# Side-chain replacements in a minibinder against HxsD

The surface covered by this binder consisted mainly of β-strands, with aromatic and aliphatic side chains bordered by acidic loops. It belongs to HxsD, a His-Xaa-Ser system protein from Gammaproteobacteria. All structures and outcomes described here were computed, and no binding was measured.

Target sequence: MKLRAAISASPYDADYDMALMYCFDSVQNYCFSLTRAPNSDEIEVMVVDQVNHKTDDLTLQLHRNHLKAIINFALAKLLDGHEEYVIEFTANEQEHENLQRSLEKIFEGKKGLSICTF

Starting binder sequence: GRPLTRAEEDEKLRLALIAKRLYIAFKEKVVRENGGIKESDLPPLPFNDWTIEELEAVIAALKEALQ

Predicted structure:
């Protein structure tokens, strides 16, 4: 699944007590979101619009201008059937650093996050 | 309507996510507390089309309902 998305991300949203990353493709009307509460051992994935599931088995690569998410077959069936997402975005240096910090919080204590920006 | 600034676009995205999460929690509460209701009886709302003001209003209402 390929998206061109605007992204909102925070390592901690004080109003809602969570780390978040929300990617929205307005042309396809399709979202990909990761959230995690500080006391949770699971990441909540939301796709399409409001199709969500919690998981502890998620791979995410952050590149300069895209994200690549890989989920297992069982989770994909619970969501919308896609095992892979490529999410293209634009961000200045500060926005990219904020996105990285947000993802580091979401994946804190977990494997699966790779930062691929040199 | 005028075009949103980058900060306003970011806020709208953030509020849309929050509304979706609260509405999912609200639907789970309704299903749990009302044995004859299924989650499929409560369709998703089109939050992506809502203004910041509309999103703020529904978020406040959902937070009250989830108390």
């Amino acid at each position: 699944m390929k998206l061109r998305a605007a992204i909102s991300a925070s390592p901690y949203d004080a109003d809602y007590d969570m780390a978040l990353m929300y990617c929205f493709d307005s042309v396809q009307n399709y979202c990909f979101s990761l959230t995690r509460a500080p006391n949770s051992d699971e990441i909540e994935v939301m796709v399409v619009d409001q199709v969500n599931h919690k998981t502890d088995d998620l791979t995410l690569q952050l590149h300069r201008n895209h994200l690549k998410a890989i989920i297992n077959f069982a989770l994909a069936k619970l969501l919308d059937g896609h095992e892979e997402y490529v999410i293209e975005f634009t961000a200045n240096e500060q926005e990219h650093e904020n996105l990285q910090r947000s993802l580091e919080k979401i994946f804190e204590g977990k494997k699966g996050l790779s930062i691929c920006t040199f | 309507g005028r075009p949103l600034t980058r900060a306003e676009e970011d806020e709208k995205l953030r509020l849309a996510l929050i509304a979706k999460r609260l509405y999912i929690a609200f639907k789970e509460k309704v299903v749990r507390e009302n044995g004859g209701i299924k989650e499929s009886d409560l369709p998703p709302l089109p939050f992506n089309d809502w203004t910041i003001e509309e999103l703020e209003a529904v978020i406040a209402a959902l937070k009250e309902a989830l108390q």

The 67-residue binder engaged this surface through its first helix, which carried most of the contacts, together with the following loop and part of its second helix. Each trial was compared with the parent sequence, meaning the best design up to that point. Target residues are identified as such, and all other residues belong to the binder.

(1) N48D, in the loop, outperformed the starting sequence in silico by a wide margin. Aspartate kept the hydrogen bond to target Y22 and the packing on target F24, but lost the bond to target N29 and brought a negative charge near target D49. These local changes did not explain the gain, although R6 also acquired contacts with target T90 and E95. The replacement was carried forward.

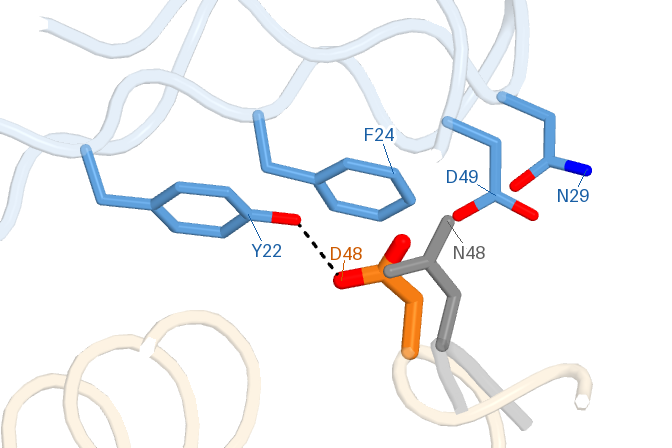
N48D, with the old side chain in gray, the new one in orange and target Y22, F24, N29 and D49 in blue. Throughout, dashed lines are the polar contacts of just the one model drawn; some don't hold up in repeat predictions, and the text doesn't count them.

(2) K20R, in the first helix, greatly underperformed the parent sequence in silico. Like lysine, arginine formed a hydrogen bond with target Y22 and a salt bridge with target D49. Despite some added contacts, however, L13, L17 and L45 lost their respective contacts with target F24, M46 and Q50, suggesting that the bulkier guanidinium group disturbed the surrounding fit.

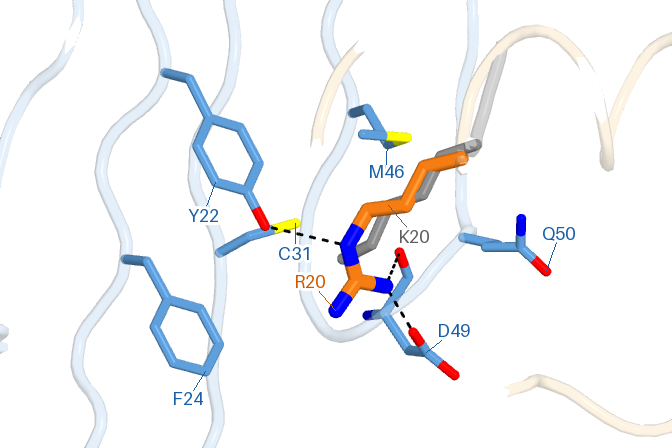
K20R among target Y22, M46, D49 and Q50.

(3) With I24Y + D48E, the design underperformed markedly in silico. In the first helix, isoleucine had packed against target Q50, whereas tyrosine only grazed target N52. Glutamate preserved the contacts of aspartate, but L13, L17 and K20 each lost some packing. Either larger side chain could have been responsible.

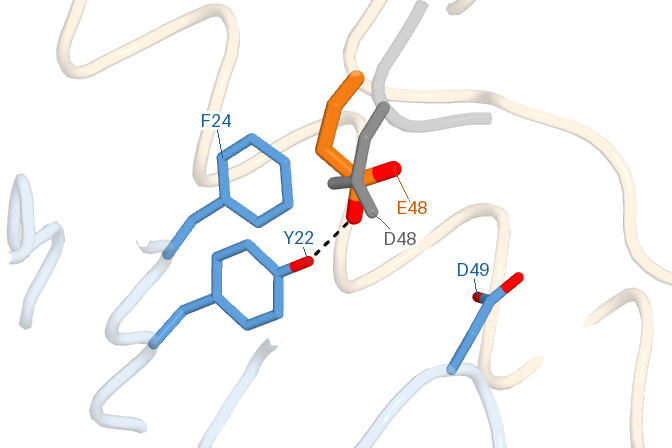
D48E beside target Y22, F24 and D49.

(4) L13V, in the first helix, underperformed severely in silico. Leucine had rested against target A6, I7, S8, Y22 and F24, and the valine variant could not be placed reliably on the target. A shorter, β-branched side chain probably filled this largely nonpolar patch poorly.

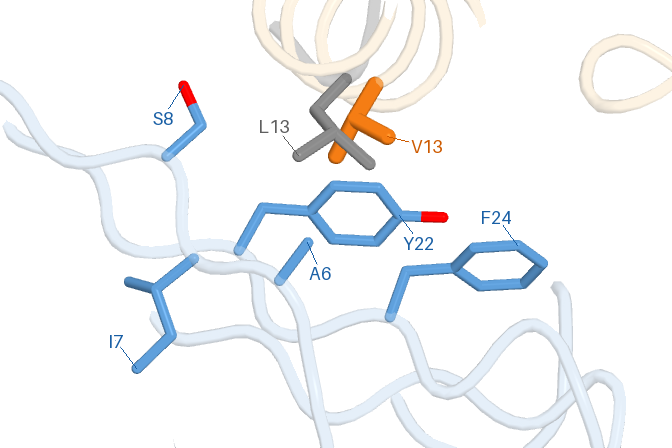
L13V with target A6, I7, S8, Y22 and F24.

(5) I59V, in the second helix, performed on a par with the parent sequence in silico and was not retained. Isoleucine had only brushed target Y16, and valine made no persistent contact. There was apparently little to lose at this peripheral position.

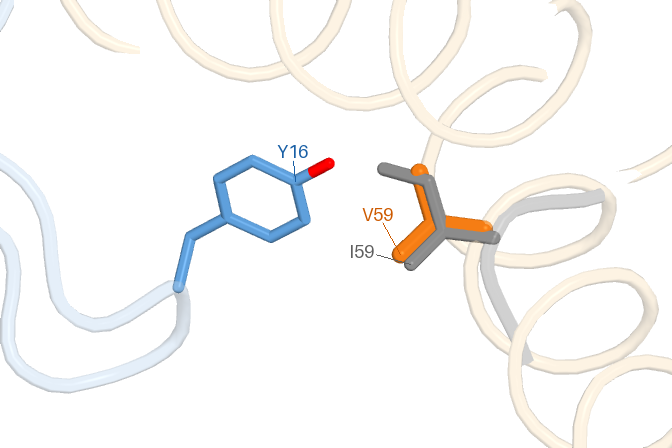
I59V near target Y16.

(6) L13Y underperformed the parent sequence by a large margin in silico. Tyrosine still lay against target A6, Y22 and F24 but, unlike leucine, missed target I7 and S8. Its rigid ring and polar hydroxyl may have matched the patch poorly, despite the added bulk.

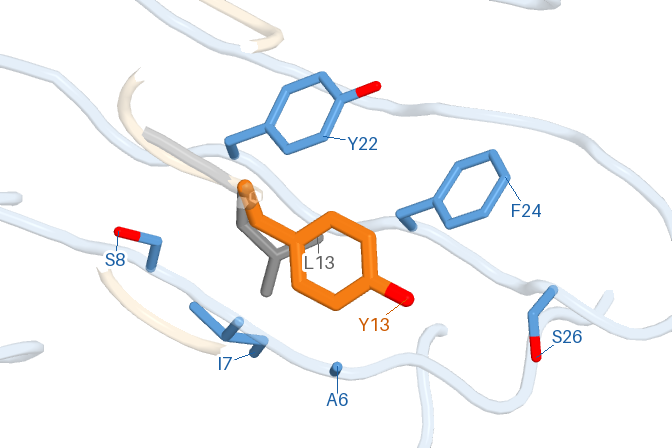
L13Y among target A6, I7, S8, Y22 and F24.

(7) L13S strongly underperformed in silico. Of leucine's packing partners, the small, polar serine retained only target Y22. Taken with valine and tyrosine, this result suggested that the site depended on the size and shape of leucine as well as its hydrophobicity.

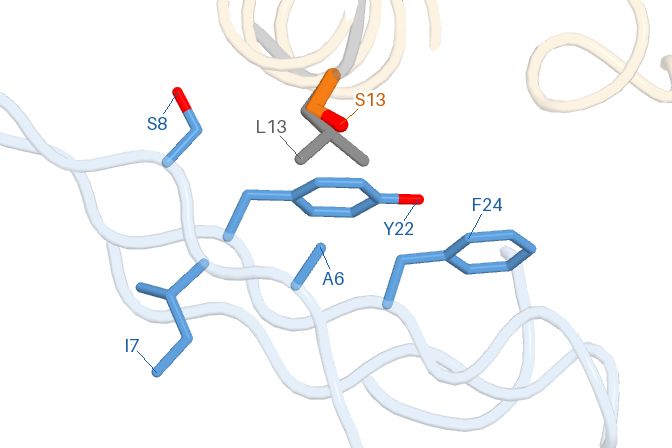
L13S beside target A6, I7, S8, Y22 and F24.

(8) The loop replacement P44H outperformed the parent sequence in silico. Proline had made only glancing contact with target D49 and Q50, whereas histidine packed against target D49 and formed a hydrogen bond with it. A hydrogen-bond donor, which proline lacks, plausibly suited this acidic loop. H44 joined D48 in the parent sequence.

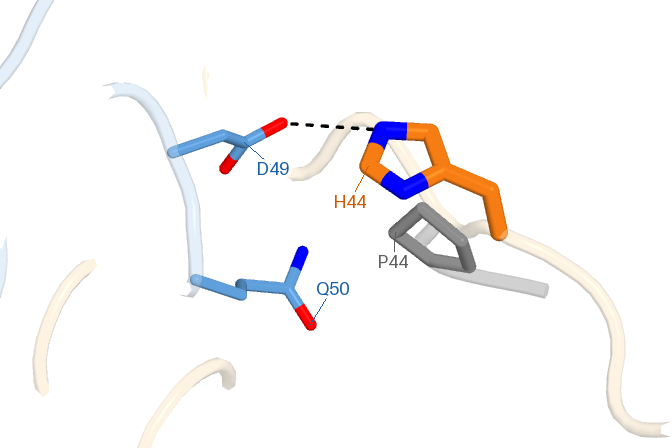
P44H next to target D49 and Q50.

(9) L13V + K20R underperformed heavily in silico. No dependable model of the complex emerged, so the new contacts could not be assessed. Each replacement had been damaging alone, and combining them in the presence of H44 brought no rescue.

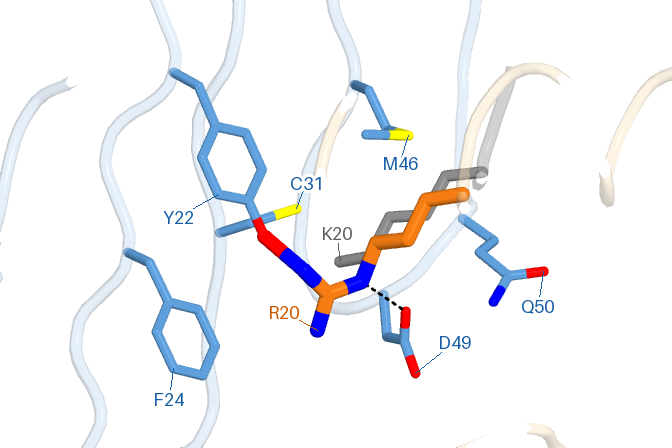
K20R with target Y22, M46, D49 and Q50.

(10) In the loop, F47Y + D48N greatly underperformed in silico. Tyrosine largely lost the packing of phenylalanine on target Q50, and I24 lost that partner too. Asparagine restored the hydrogen bond to target N29, but this reversed the favorable replacement of trial 1 and probably contributed to the decline. An extra hydrogen bond was thus no guarantee of stronger predicted binding.

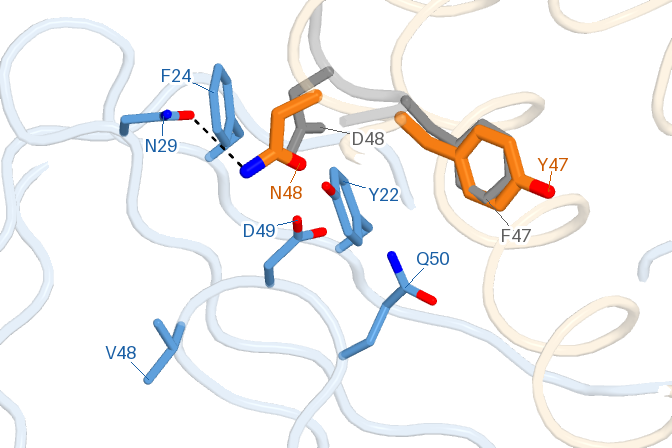
F47Y + D48N with target Y22, F24, N29, D49 and Q50.

(11) D10E + R21M, both in the first helix, roughly matched the parent sequence in silico and was not kept. Of aspartate's contacts with target S8, glutamate retained only the backbone hydrogen bond. Methionine gave up arginine's salt bridge to target E44, hydrogen bond to target T35 and packing on target M18. These interactions were either dispensable or offset, perhaps by new contacts between K63 and target Y16.

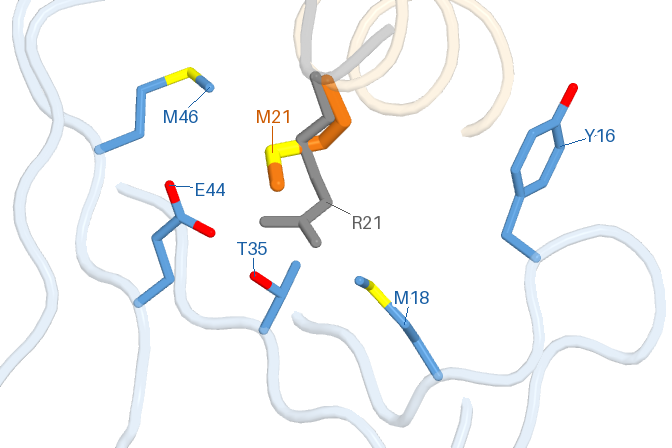
R21M near target M18, T35, E44 and M46.

(12) L17F, in the first helix, underperformed in silico. Phenylalanine kept leucine's packing on target L20, Y22 and T35 and also reached target S33 and M46. The contacts alone did not account for the decline, though the ring may have crowded the strand surface.

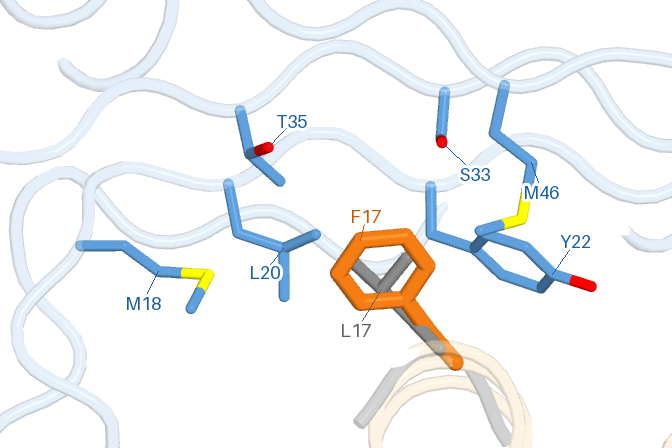
L17F against target L20, Y22, S33, T35 and M46.

(13) D10N left performance in silico essentially unchanged, and the parent sequence stood. Asparagine maintained the backbone hydrogen bond with target S8 but lost aspartate's side-chain bond and packing there. As in trial 11, those side-chain contacts appeared to matter little.

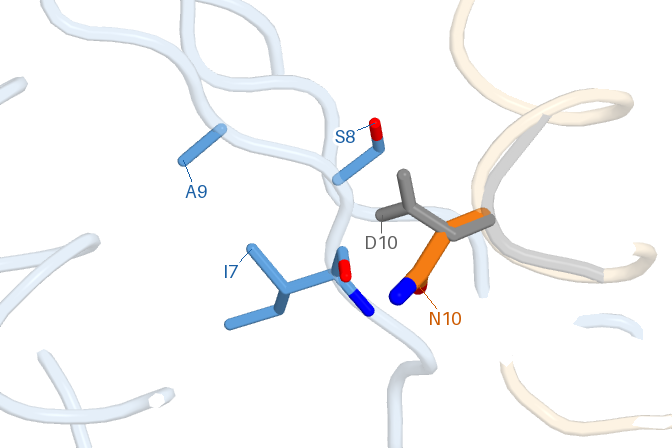
D10N beside target I7, S8 and A9.

(14) The pair K27G + F47Y underperformed the parent sequence in silico. Glycine removed lysine's marginal contact with target Q50, tyrosine only skimmed that residue, and I24 no longer packed against it. Looser packing and the tendency of glycine to destabilize a helix were both plausible causes, but could not be separated.

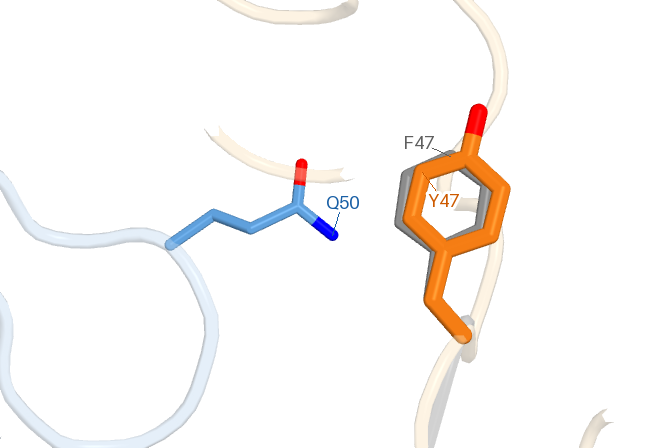
F47Y next to target Q50.

(15) With D10N + K63E, the design outperformed the parent sequence in silico. N10 again kept only the backbone bond to target S8. In the second helix, glutamate formed a hydrogen bond with target Y16, where the parent's lysine had no stable contact. Because D10N alone had been neutral, the gain probably came from K63E, whose carboxylate can accept a bond from a tyrosine hydroxyl. Both replacements were carried forward.

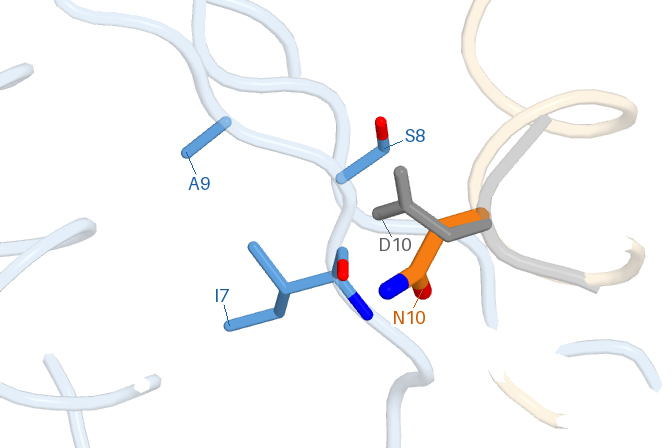
D10N with target I7, S8 and A9.

(16) F47L performed comparably to the parent sequence in silico and was not adopted. Leucine scarcely reached target Q50, so phenylalanine's packing there seemed dispensable. Loss of that contact alone was therefore unlikely to explain the two trials containing F47Y.

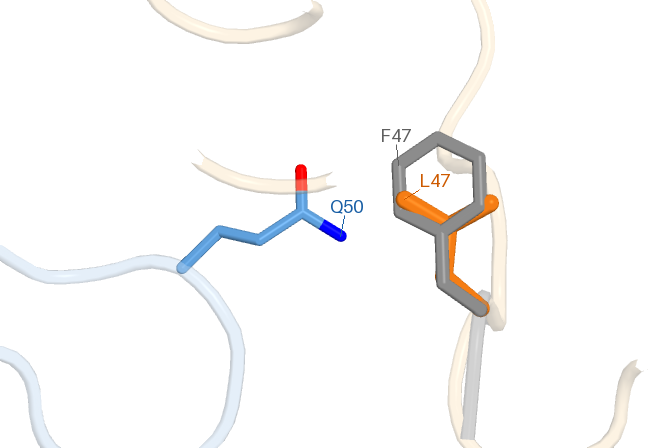
F47L beside target Q50.

(17) In the first helix, R14V + I24L underperformed in silico. Valine exchanged arginine's salt bridges with target D13 and D15 for packing on target L20, while leucine preserved isoleucine's contacts with target Q50 and N52. Lost charge pairing was a plausible cause, although neither replacement was tested alone.

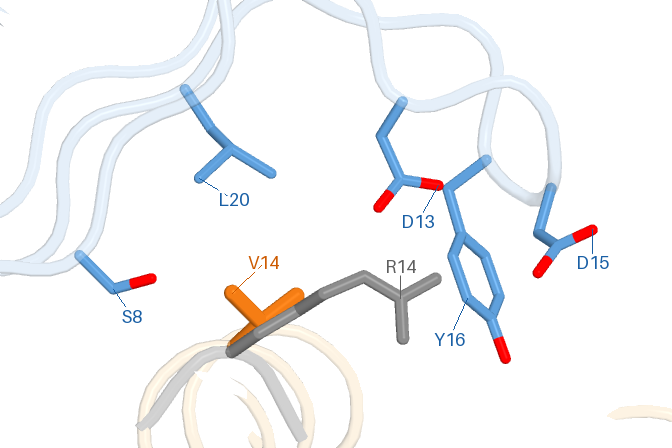
R14V near target D13, D15 and L20.

(18) R21K was about level with the parent sequence in silico and was not retained. Lysine kept the salt bridge to target E44 and the packing on target M18, and added packing and a hydrogen bond with target T35. Together with trial 11, this suggested a position tolerant of different long side chains.

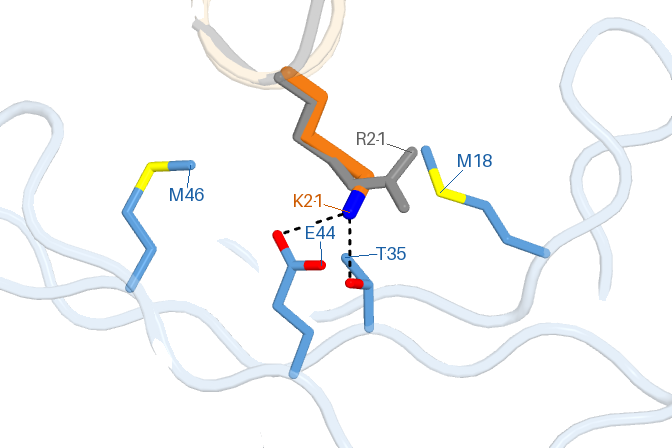
R21K among target M18, T35, E44 and M46.

The best design overall came from trial 15 and carried D10N + P44H + N48D + K63E. It far outperformed the starting sequence in silico, and its interface was predicted with confidence.

Final binder sequence: GRPLTRAEENEKLRLALIAKRLYIAFKEKVVRENGGIKESDLPHLPFDDWTIEELEAVIAALEEALQ

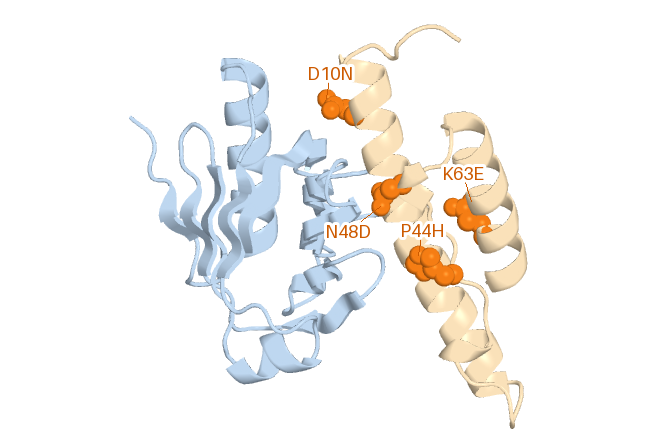
The final complex, with the target in pale blue, the binder in pale orange and side chains that differ from the start as orange spheres.

The predictions favored a helix presenting medium-sized aliphatic side chains to the target's strands: L13 against target A6, Y22 and F24, and L17 against target L20, Y22 and T35. Beside these, they favored lysine at position 20, bridging target Y22 and D49, and, less certainly, arginine at position 14 opposite target D13 and D15. In the loop, aspartate was strongly preferred to asparagine at position 48, and histidine at position 44 supplied a partner for target D49. Glutamate at position 63 appeared to suit target Y16.

Positions 10, 21 and 59 tolerated the replacements tried, and position 47 accepted leucine. The predictions argued against smaller or aromatic side chains at position 13, phenylalanine at 17 and arginine at 20. R14V, I24Y, I24L, K27G, F47Y and D48E also warranted caution, although each was tested only as part of a pair.